Side-chain recognition between a helical minibinder and a PemK/MazF family toxin

The target is a type II toxin-antitoxin system PemK/MazF family toxin from Photobacterium phosphoreum: MVSKFDVVLVNLDPSVGKECQKTRPCVVVSPTDLNNKLGTVQIAPLMSAKRGWVFRPVVQNKVESEVAIDQIRAINKTRIIRNLGHLSAEDAEKVQVVLEAFYAR

The starting design is a minibinder of 92 residues: DEELEELKEDRKEVLEVMSKMKEIAKEFISKLMEIRKELKKSGNGDKKLKKMKREVIDGFFELQKIRDKVEEKLEEIEDMIEELEEELEEHH

A model of the two together, with the target as the first chain:
Amino acid sequence: MVSKFDVVLVNLDPSVGKECQKTRPCVVVSPTDLNNKLGTVQIAPLMSAKRGWVFRPVVQNKVESEVAIDQIRAINKTRIIRNLGHLSAEDAEKVQVVLEAFYAR
Amino acid sequence: DEELEELKEDRKEVLEVMSKMKEIAKEFISKLMEIRKELKKSGNGDKKLKKMKREVIDGFFELQKIRDKVEEKLEEIEDMIEELEEELEEHH
């Protein structure tokens, strides 16, 4: 089960070939009820460097991180390595208002 | 080298500007959160609050346009620093 605003560790690279695998914490942004019904979820990667889009909400995940709402993508649930926790209510609201501002205009 | 030190100071100044822009963006997010709360109280029909929300969002996009130009400048400075550092290593 994967809930909206969970923080999940995701394998973002293909597991085949010569390339190193890259894993990255990501925030689940798709609704919980759809996550339970579908084989995919929508995620936004967490970035520790604060040099991306000015819109990226800043949340606490061990360290202060940016949620890359400009890099949302669909992933197969099999790419989720493990659940790392859940955003605080305040941080979840920051992400929600930016998502609404960016996608609901 | 004096040229390298000047470029590093320029980089620092640009990074400080970017940090200040991020603080402004945090204030915009706080404003959106306040507006969201007030719209829920009014049933999402308050035209004045909806106009305020659009104005904050427009401000986000204007701030981002400025940020993009600042980032281009930062990239130019970082490229020049990298080139000078590589030249110094080859001489070393």

The site has two main parts. A target loop from K50 to F55 offers exposed backbone, basic side chains and the hydrophobic run W53, V54 and F55. A helical stretch from E90 to F102 presents V97, V98 and A101 among charged residues. Target V58 and E66, on strands, and the terminal R105 complete the surface. The binder lays two helices across it, the first carrying K22, A25, I29, L32, M33 and R36, the second I57, F60, L63, Q64, R67 and E78.

All structures here are computed, and every effect on binding is a judgment drawn from a predicted interface, not a measurement. Each round makes mutations in the binder and compares the result with the parent sequence, the best design up to that point.

Round 1 makes K31S, which is expected to hurt badly. Binder K31, on the first helix, has no stable contact with the target, yet the variant cannot be placed with confidence. Serine favors a helix less than lysine does, which may matter, but the contacts offer no explanation.

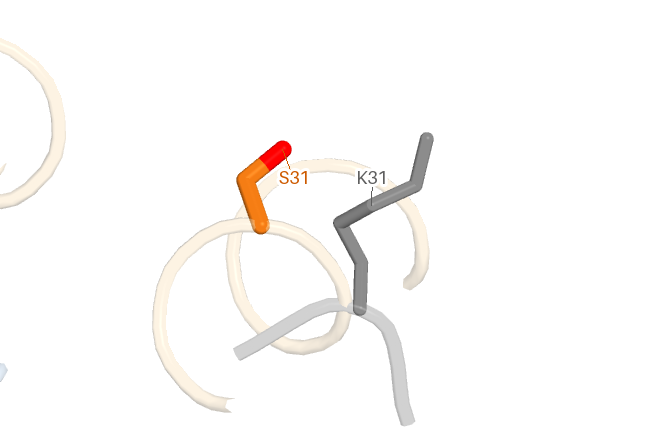
K31S, with no target residue near enough to draw; in the close-ups the old side chain is gray, the new one orange and target residues blue. Only one of the repeated predictions is pictured each time, with dashes for its possible hydrogen bonds; the discussion ignores those that don't recur across predictions.

In round 2, M18H+L32F+Q64H comes out far behind in the prediction. In the parent sequence M18 grazes target R51, L32 rests on target V97, and Q64 lies against target W53, V54 and F55 while hydrogen bonding to the V54 backbone. The variant has no reliable binding mode. Losing the glutamine's fit is a plausible cause, but the three mutations cannot be separated.

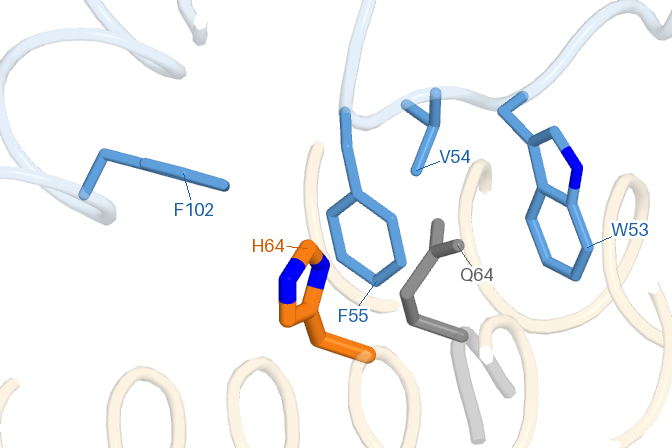
Q64H with target W53, V54, F55 and F102.

Round 3 tests F61R alone, and it is expected to hurt severely. F61, on the second helix, only brushes target R105, and with arginine there the placement becomes uncertain. Like charges may repel, although so marginal a contact is thin evidence for that.

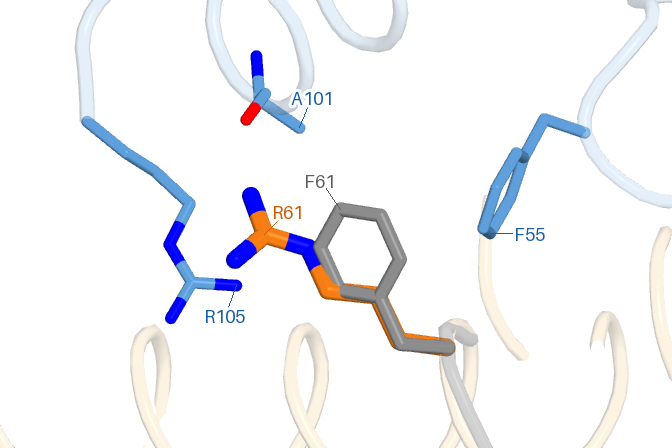
F61R, laid onto the parent's pose, with target F55, A101 and R105.

M33N+F60M+E78D, in round 4, comes out about level in the prediction. N33 keeps target V97 but gives up the methionine's reach to E93 and K94, and D78 preserves the salt bridge to target R51. M60 touches target F102 as well as F55, and binder A25 and F28 also close on F55. Gains around that ring may offset thinner packing on the target helix. The parent sequence is retained.

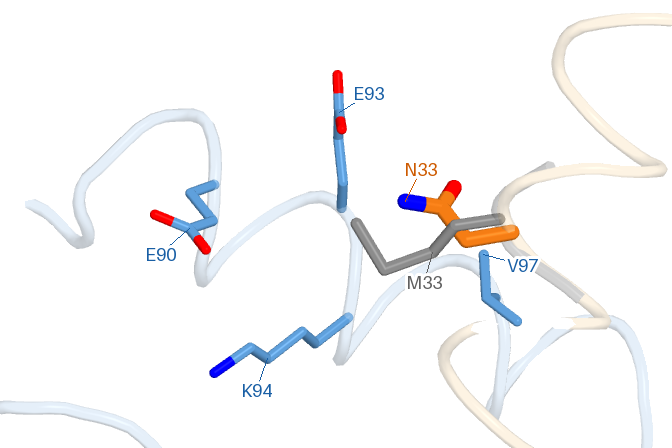
M33N with target E90, E93, K94 and V97.

Round 5 brings K26W+M33Y+Q64Y, which falls far behind in the prediction. K26 had lain on target V58, near the like charge of target K50, while M33 had covered the target helix and Q64 the loop. With three flexible side chains turned into large rings, no dependable pose emerges. Crowding is a reasonable guess, though its location is unknown.

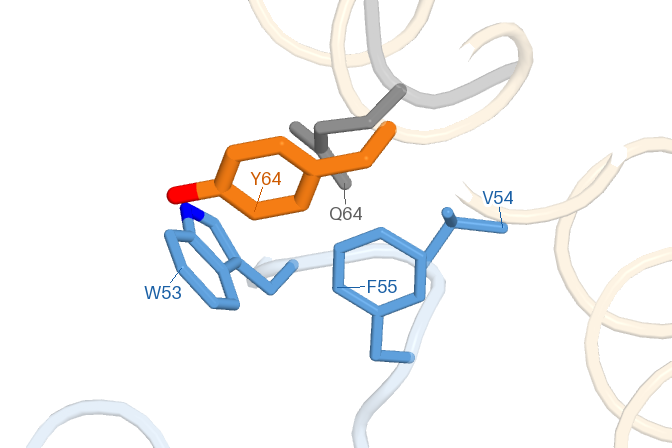
Q64Y, laid onto the parent's pose, with target W53, V54 and F55.

L63Y, in round 6, is expected to hurt greatly. Binder L63 makes a simple hydrophobic contact with target V54, and the tyrosine variant has no trustworthy placement. The space beside the valine probably suits a compact aliphatic group better than a long ring with a polar tip.

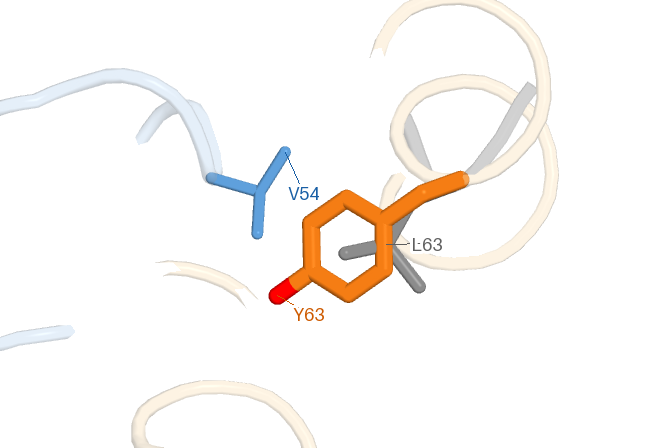
L63Y, laid onto the parent's pose, with target V54.

Round 7 makes F60Y, which comes out behind in the prediction. The tyrosine stays on target F55, adds packing on V54 and hydrogen bonds to the V54 backbone. Binder K22, however, loses its hydrogen bonds to the backbone of target V54 and R56. The hydroxyl appears to compete with the lysine, so the new bond comes at the cost of existing ones.

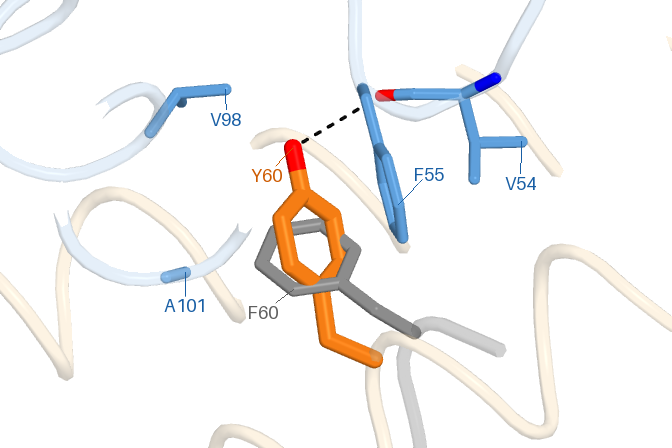
F60Y with target V54, F55, V98 and A101.

In round 8, L32T+F60L+E78Q is expected to hurt. T32 and L60 still meet target V97 and F55 respectively, but neutral Q78 drops the salt bridge to target R51, and binder R67 lets go of the target K50 backbone. Either smaller hydrophobic surfaces or the lost charge pair could be responsible.

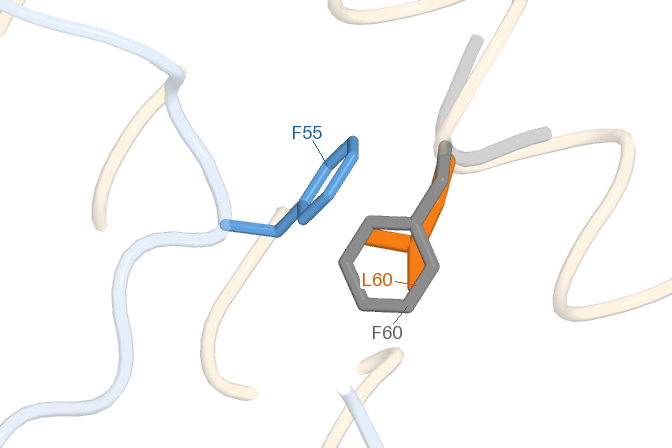
F60L with target F55.

A25L+Q64M+R67E, in round 9, lands far behind in the prediction. All three positions face the target loop, where A25 sits against V54, Q64 bonds to the V54 backbone, and R67 bonds to the backbone of K50 and G52. The mutations add bulk at the first and remove hydrogen-bond donors at the other two, and the pose becomes unreliable. No single one can be blamed.

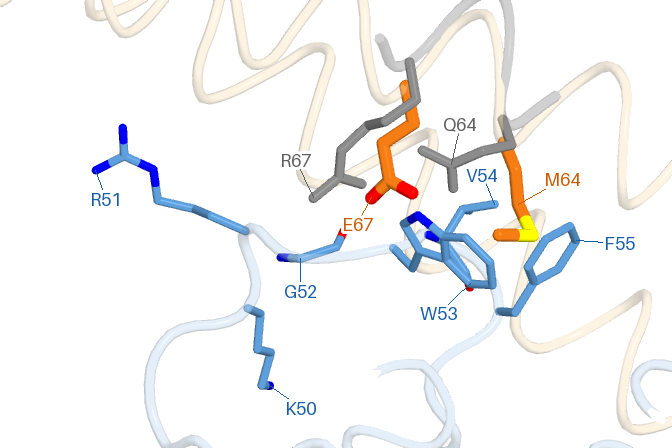
Q64M and R67E, laid onto the parent's pose, with the target loop from K50 to F55.

Round 10 combines K22V+L32I+F61H and is expected to hurt heavily. The variant is not docked with any confidence. Valine can neither donate K22's hydrogen bonds to the target loop nor pair with target E66, making it the natural suspect, but the changes beside target V97 and R105 may contribute.

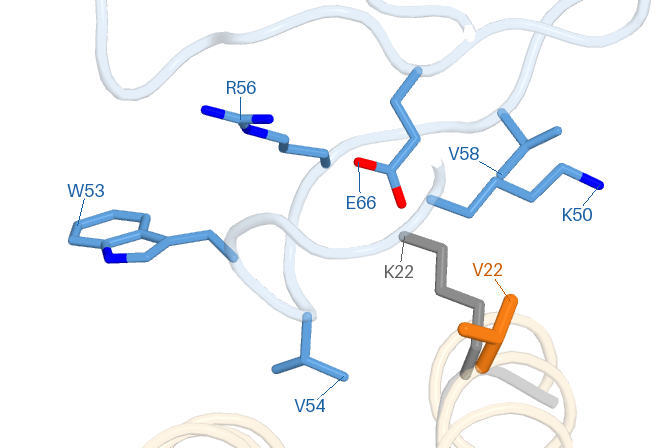
K22V, laid onto the parent's pose, with target K50, W53, V54, R56, V58 and E66.

With I29Y, round 11 comes out far behind in the prediction. Binder I29 nestles against target K94 and V98, and the tyrosine variant finds no convincing pose. This part of the target helix seems to leave too little room for the ring.

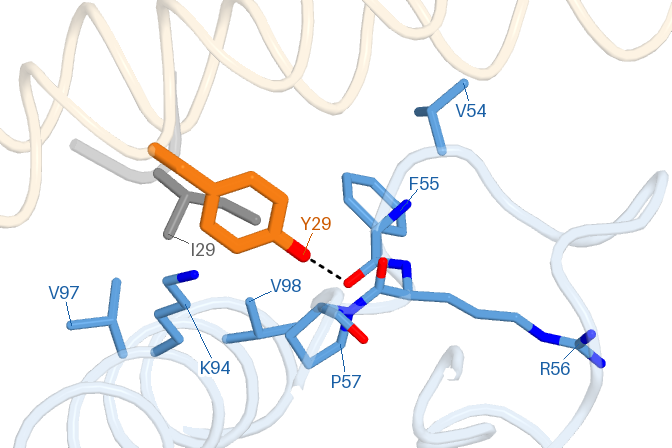
I29Y with target V54, F55, R56, P57, K94, V97 and V98.

In round 12, M21F+K37A+F61I is expected to hurt. F21 skims target V54 much as the methionine did, while A37 and I61 lose faint contacts with target E93 and R105. Binder R67 shifts its backbone bond from target K50 to R51, and binder E71 gains a salt bridge to R51. These small changes do not clearly account for the setback.

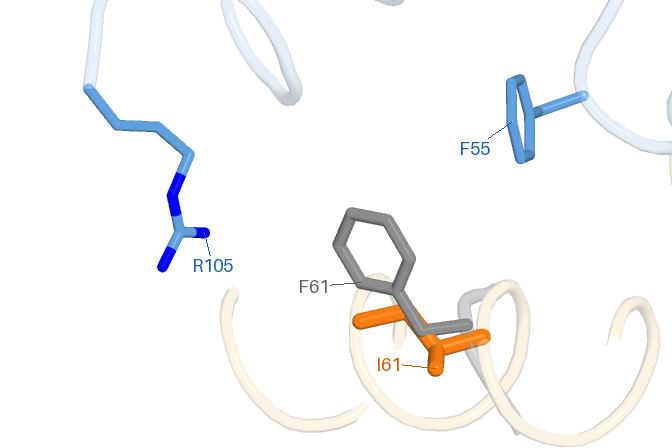
F61I with target F55 and R105.

Round 13 makes F60M+F61R+R67W, which comes out ahead in the prediction. W67 trades the arginine's backbone hydrogen bonds for packing on target V54, and R61 lightly touches target A101 and R105. M60 stays on target F55, joined by binder A25 and F28 as in round 4, which suggests that a flexible methionine lets the first helix approach. Binder K22 moves its backbone bonds from target V54 and R56 to G52 and W53.

F61R alone was strongly unfavorable, so its effect evidently depends on its neighbors, and charge repulsion cannot be the whole story. The credit belongs to the combination, and all three mutations enter the new parent sequence.

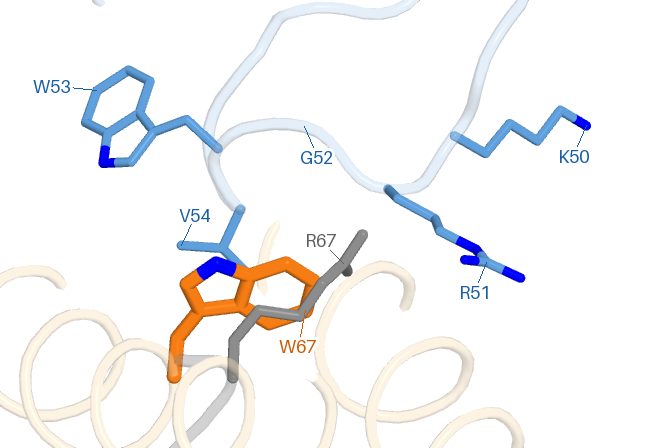
R67W with target K50, R51, G52, W53 and V54.

K22Y, in round 14, is expected to hurt sharply. Tyrosine still lies along target K50 and hydrogen bonds to target E66, but the salt bridge and the bonds to the G52 and W53 backbone are gone. A lysine's charged tip can serve an acid and backbone carbonyls at once, which neither this hydroxyl nor the earlier valine can do.

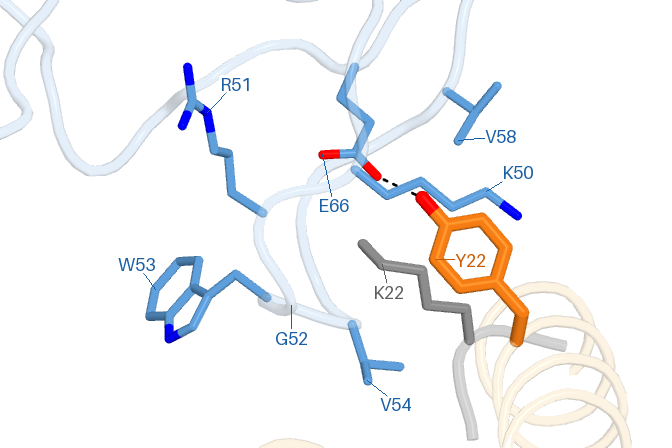
K22Y with the target loop from K50 to V54, along with V58 and E66.

Round 15 tries L15F, which is expected to make little difference. The ring turns a glancing contact with target R51 into real packing, while binder Q64 loses a hydrogen bond it makes to target W53 in the parent sequence. The two effects may cancel, and the mutation is not kept.

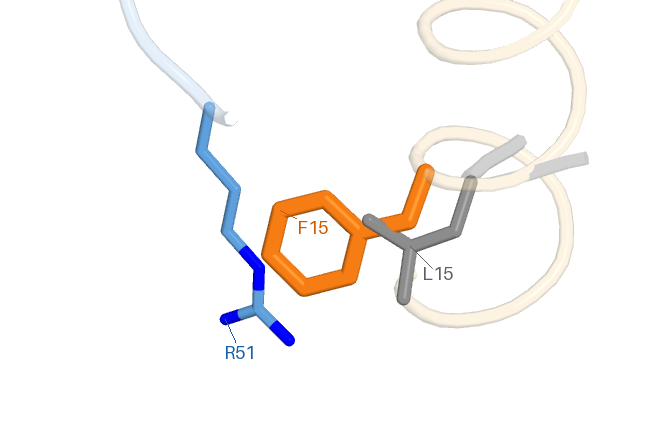
L15F with target R51.

In round 16, E27K comes out even in the prediction. Neither side chain has a lasting contact with the target, consistent with this first-helix position tolerating a charge reversal. The parent sequence keeps E27.

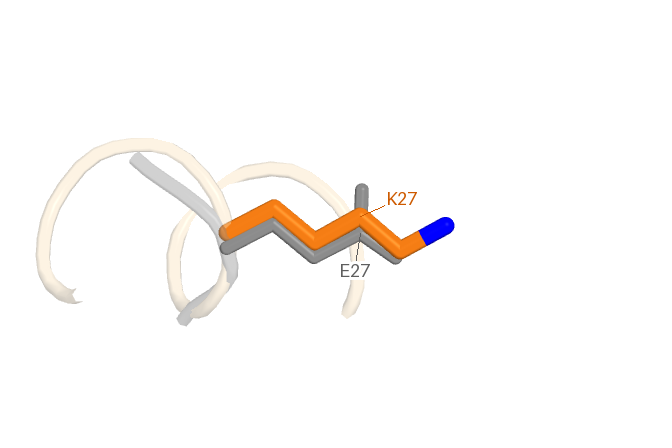
E27K, with no target residue near enough to draw.

M60Y, in round 17, comes out far behind in the prediction. Y60 contacts target F55 and A101, but binder A25 and F28 come away from F55, and Q64 loses its bond to target W53. Tyrosine has now fared poorly here in two backgrounds, each time apparently making its own contacts at the expense of its neighbors'.

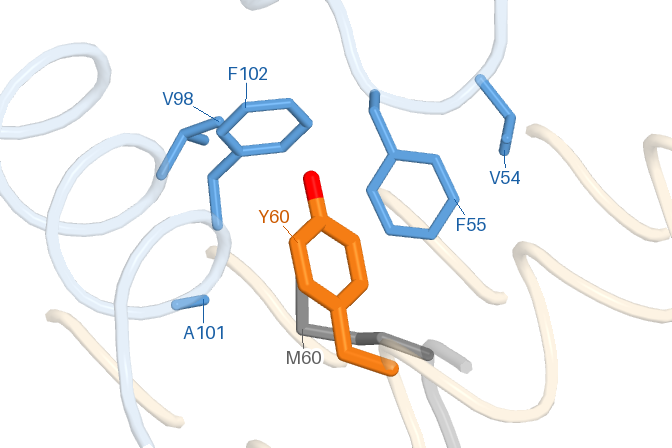
M60Y with target V54, F55, V98, A101 and F102.

Round 18 makes I29A, which is expected to hurt. Alanine no longer reaches target K94 and V98 and only grazes V97. Binder M60 and Q64 gain contact with target F102, but K22 loses its salt bridge to target E66. Taken with I29Y, this points to a space that needs filling by a medium-sized hydrophobic side chain.

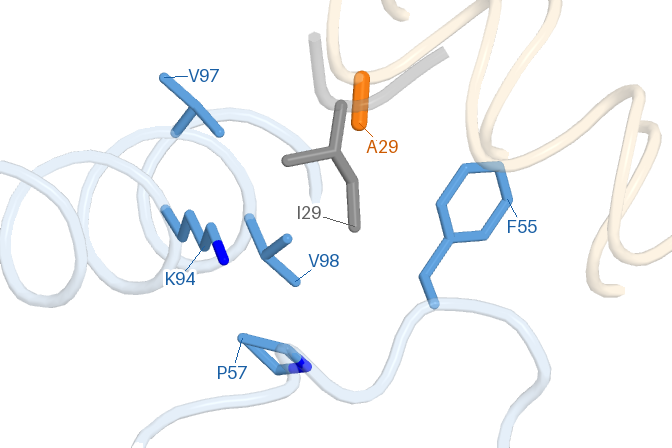
I29A with target F55, P57, K94, V97 and V98.

In round 19, Q64E comes out ahead in the prediction. Glutamate keeps the hydrogen bond and packing with target W53 and extends its contact to V54 and F55. Binder M60 also reaches target F102, though R36 slips off target V97. Glutamate has nearly the shape of glutamine, and its charge may make it a stronger hydrogen-bond acceptor beside a basic loop. The mutation is kept.

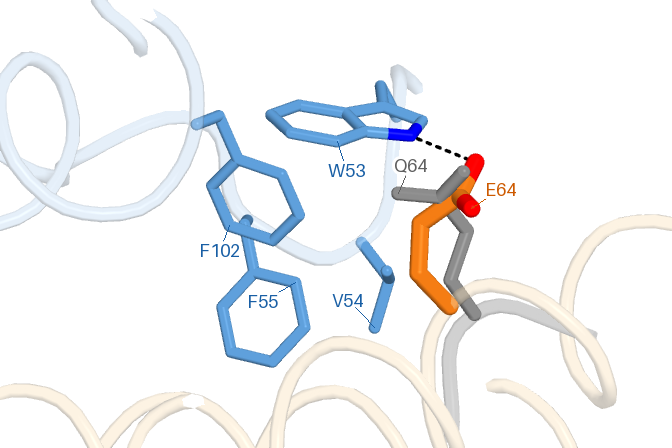
Q64E with target W53, V54, F55 and F102.

The best design overall carries F60M+F61R+Q64E+R67W, and it comes out far ahead of the starting design, with a confidently predicted interface. Its sequence is: DEELEELKEDRKEVLEVMSKMKEIAKEFISKLMEIRKELKKSGNGDKKLKKMKREVIDGMRELEKIWDKVEEKLEEIEDMIEELEEELEEHH

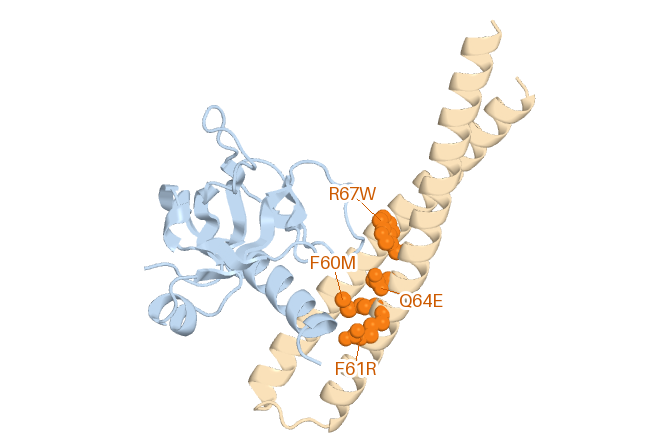
The final complex, with the target pale blue, the binder pale orange and the side chains that differ from the start as orange spheres.

The predictions favor a binder that encloses target F55, here with A25, F28, I29, M60, L63 and E64. Position 29 does best with a medium aliphatic side chain, 63 with leucine, and 60 with methionine in the company of R61 and W67. Along the target loop they favor lysine at 22, to bridge the backbone and target E66, glutamate at 64, to bond with target W53, and tryptophan at 67, to cover target W53 and V54. Against the target helix, hydrophobic L32, M33 and I57 cover V97 and A101, R36 pairs with E100, and R61 bonds to the A101 backbone despite the nearby charge of target R105.

The predictions disfavor tyrosine at binder positions 22, 29, 60 and 63, alanine at 29, serine at 31, and arginine at 61 introduced on its own. Above all, they count against a new contact that displaces K22 from the target loop without a replacement hold, or that loosens the packing around target F55.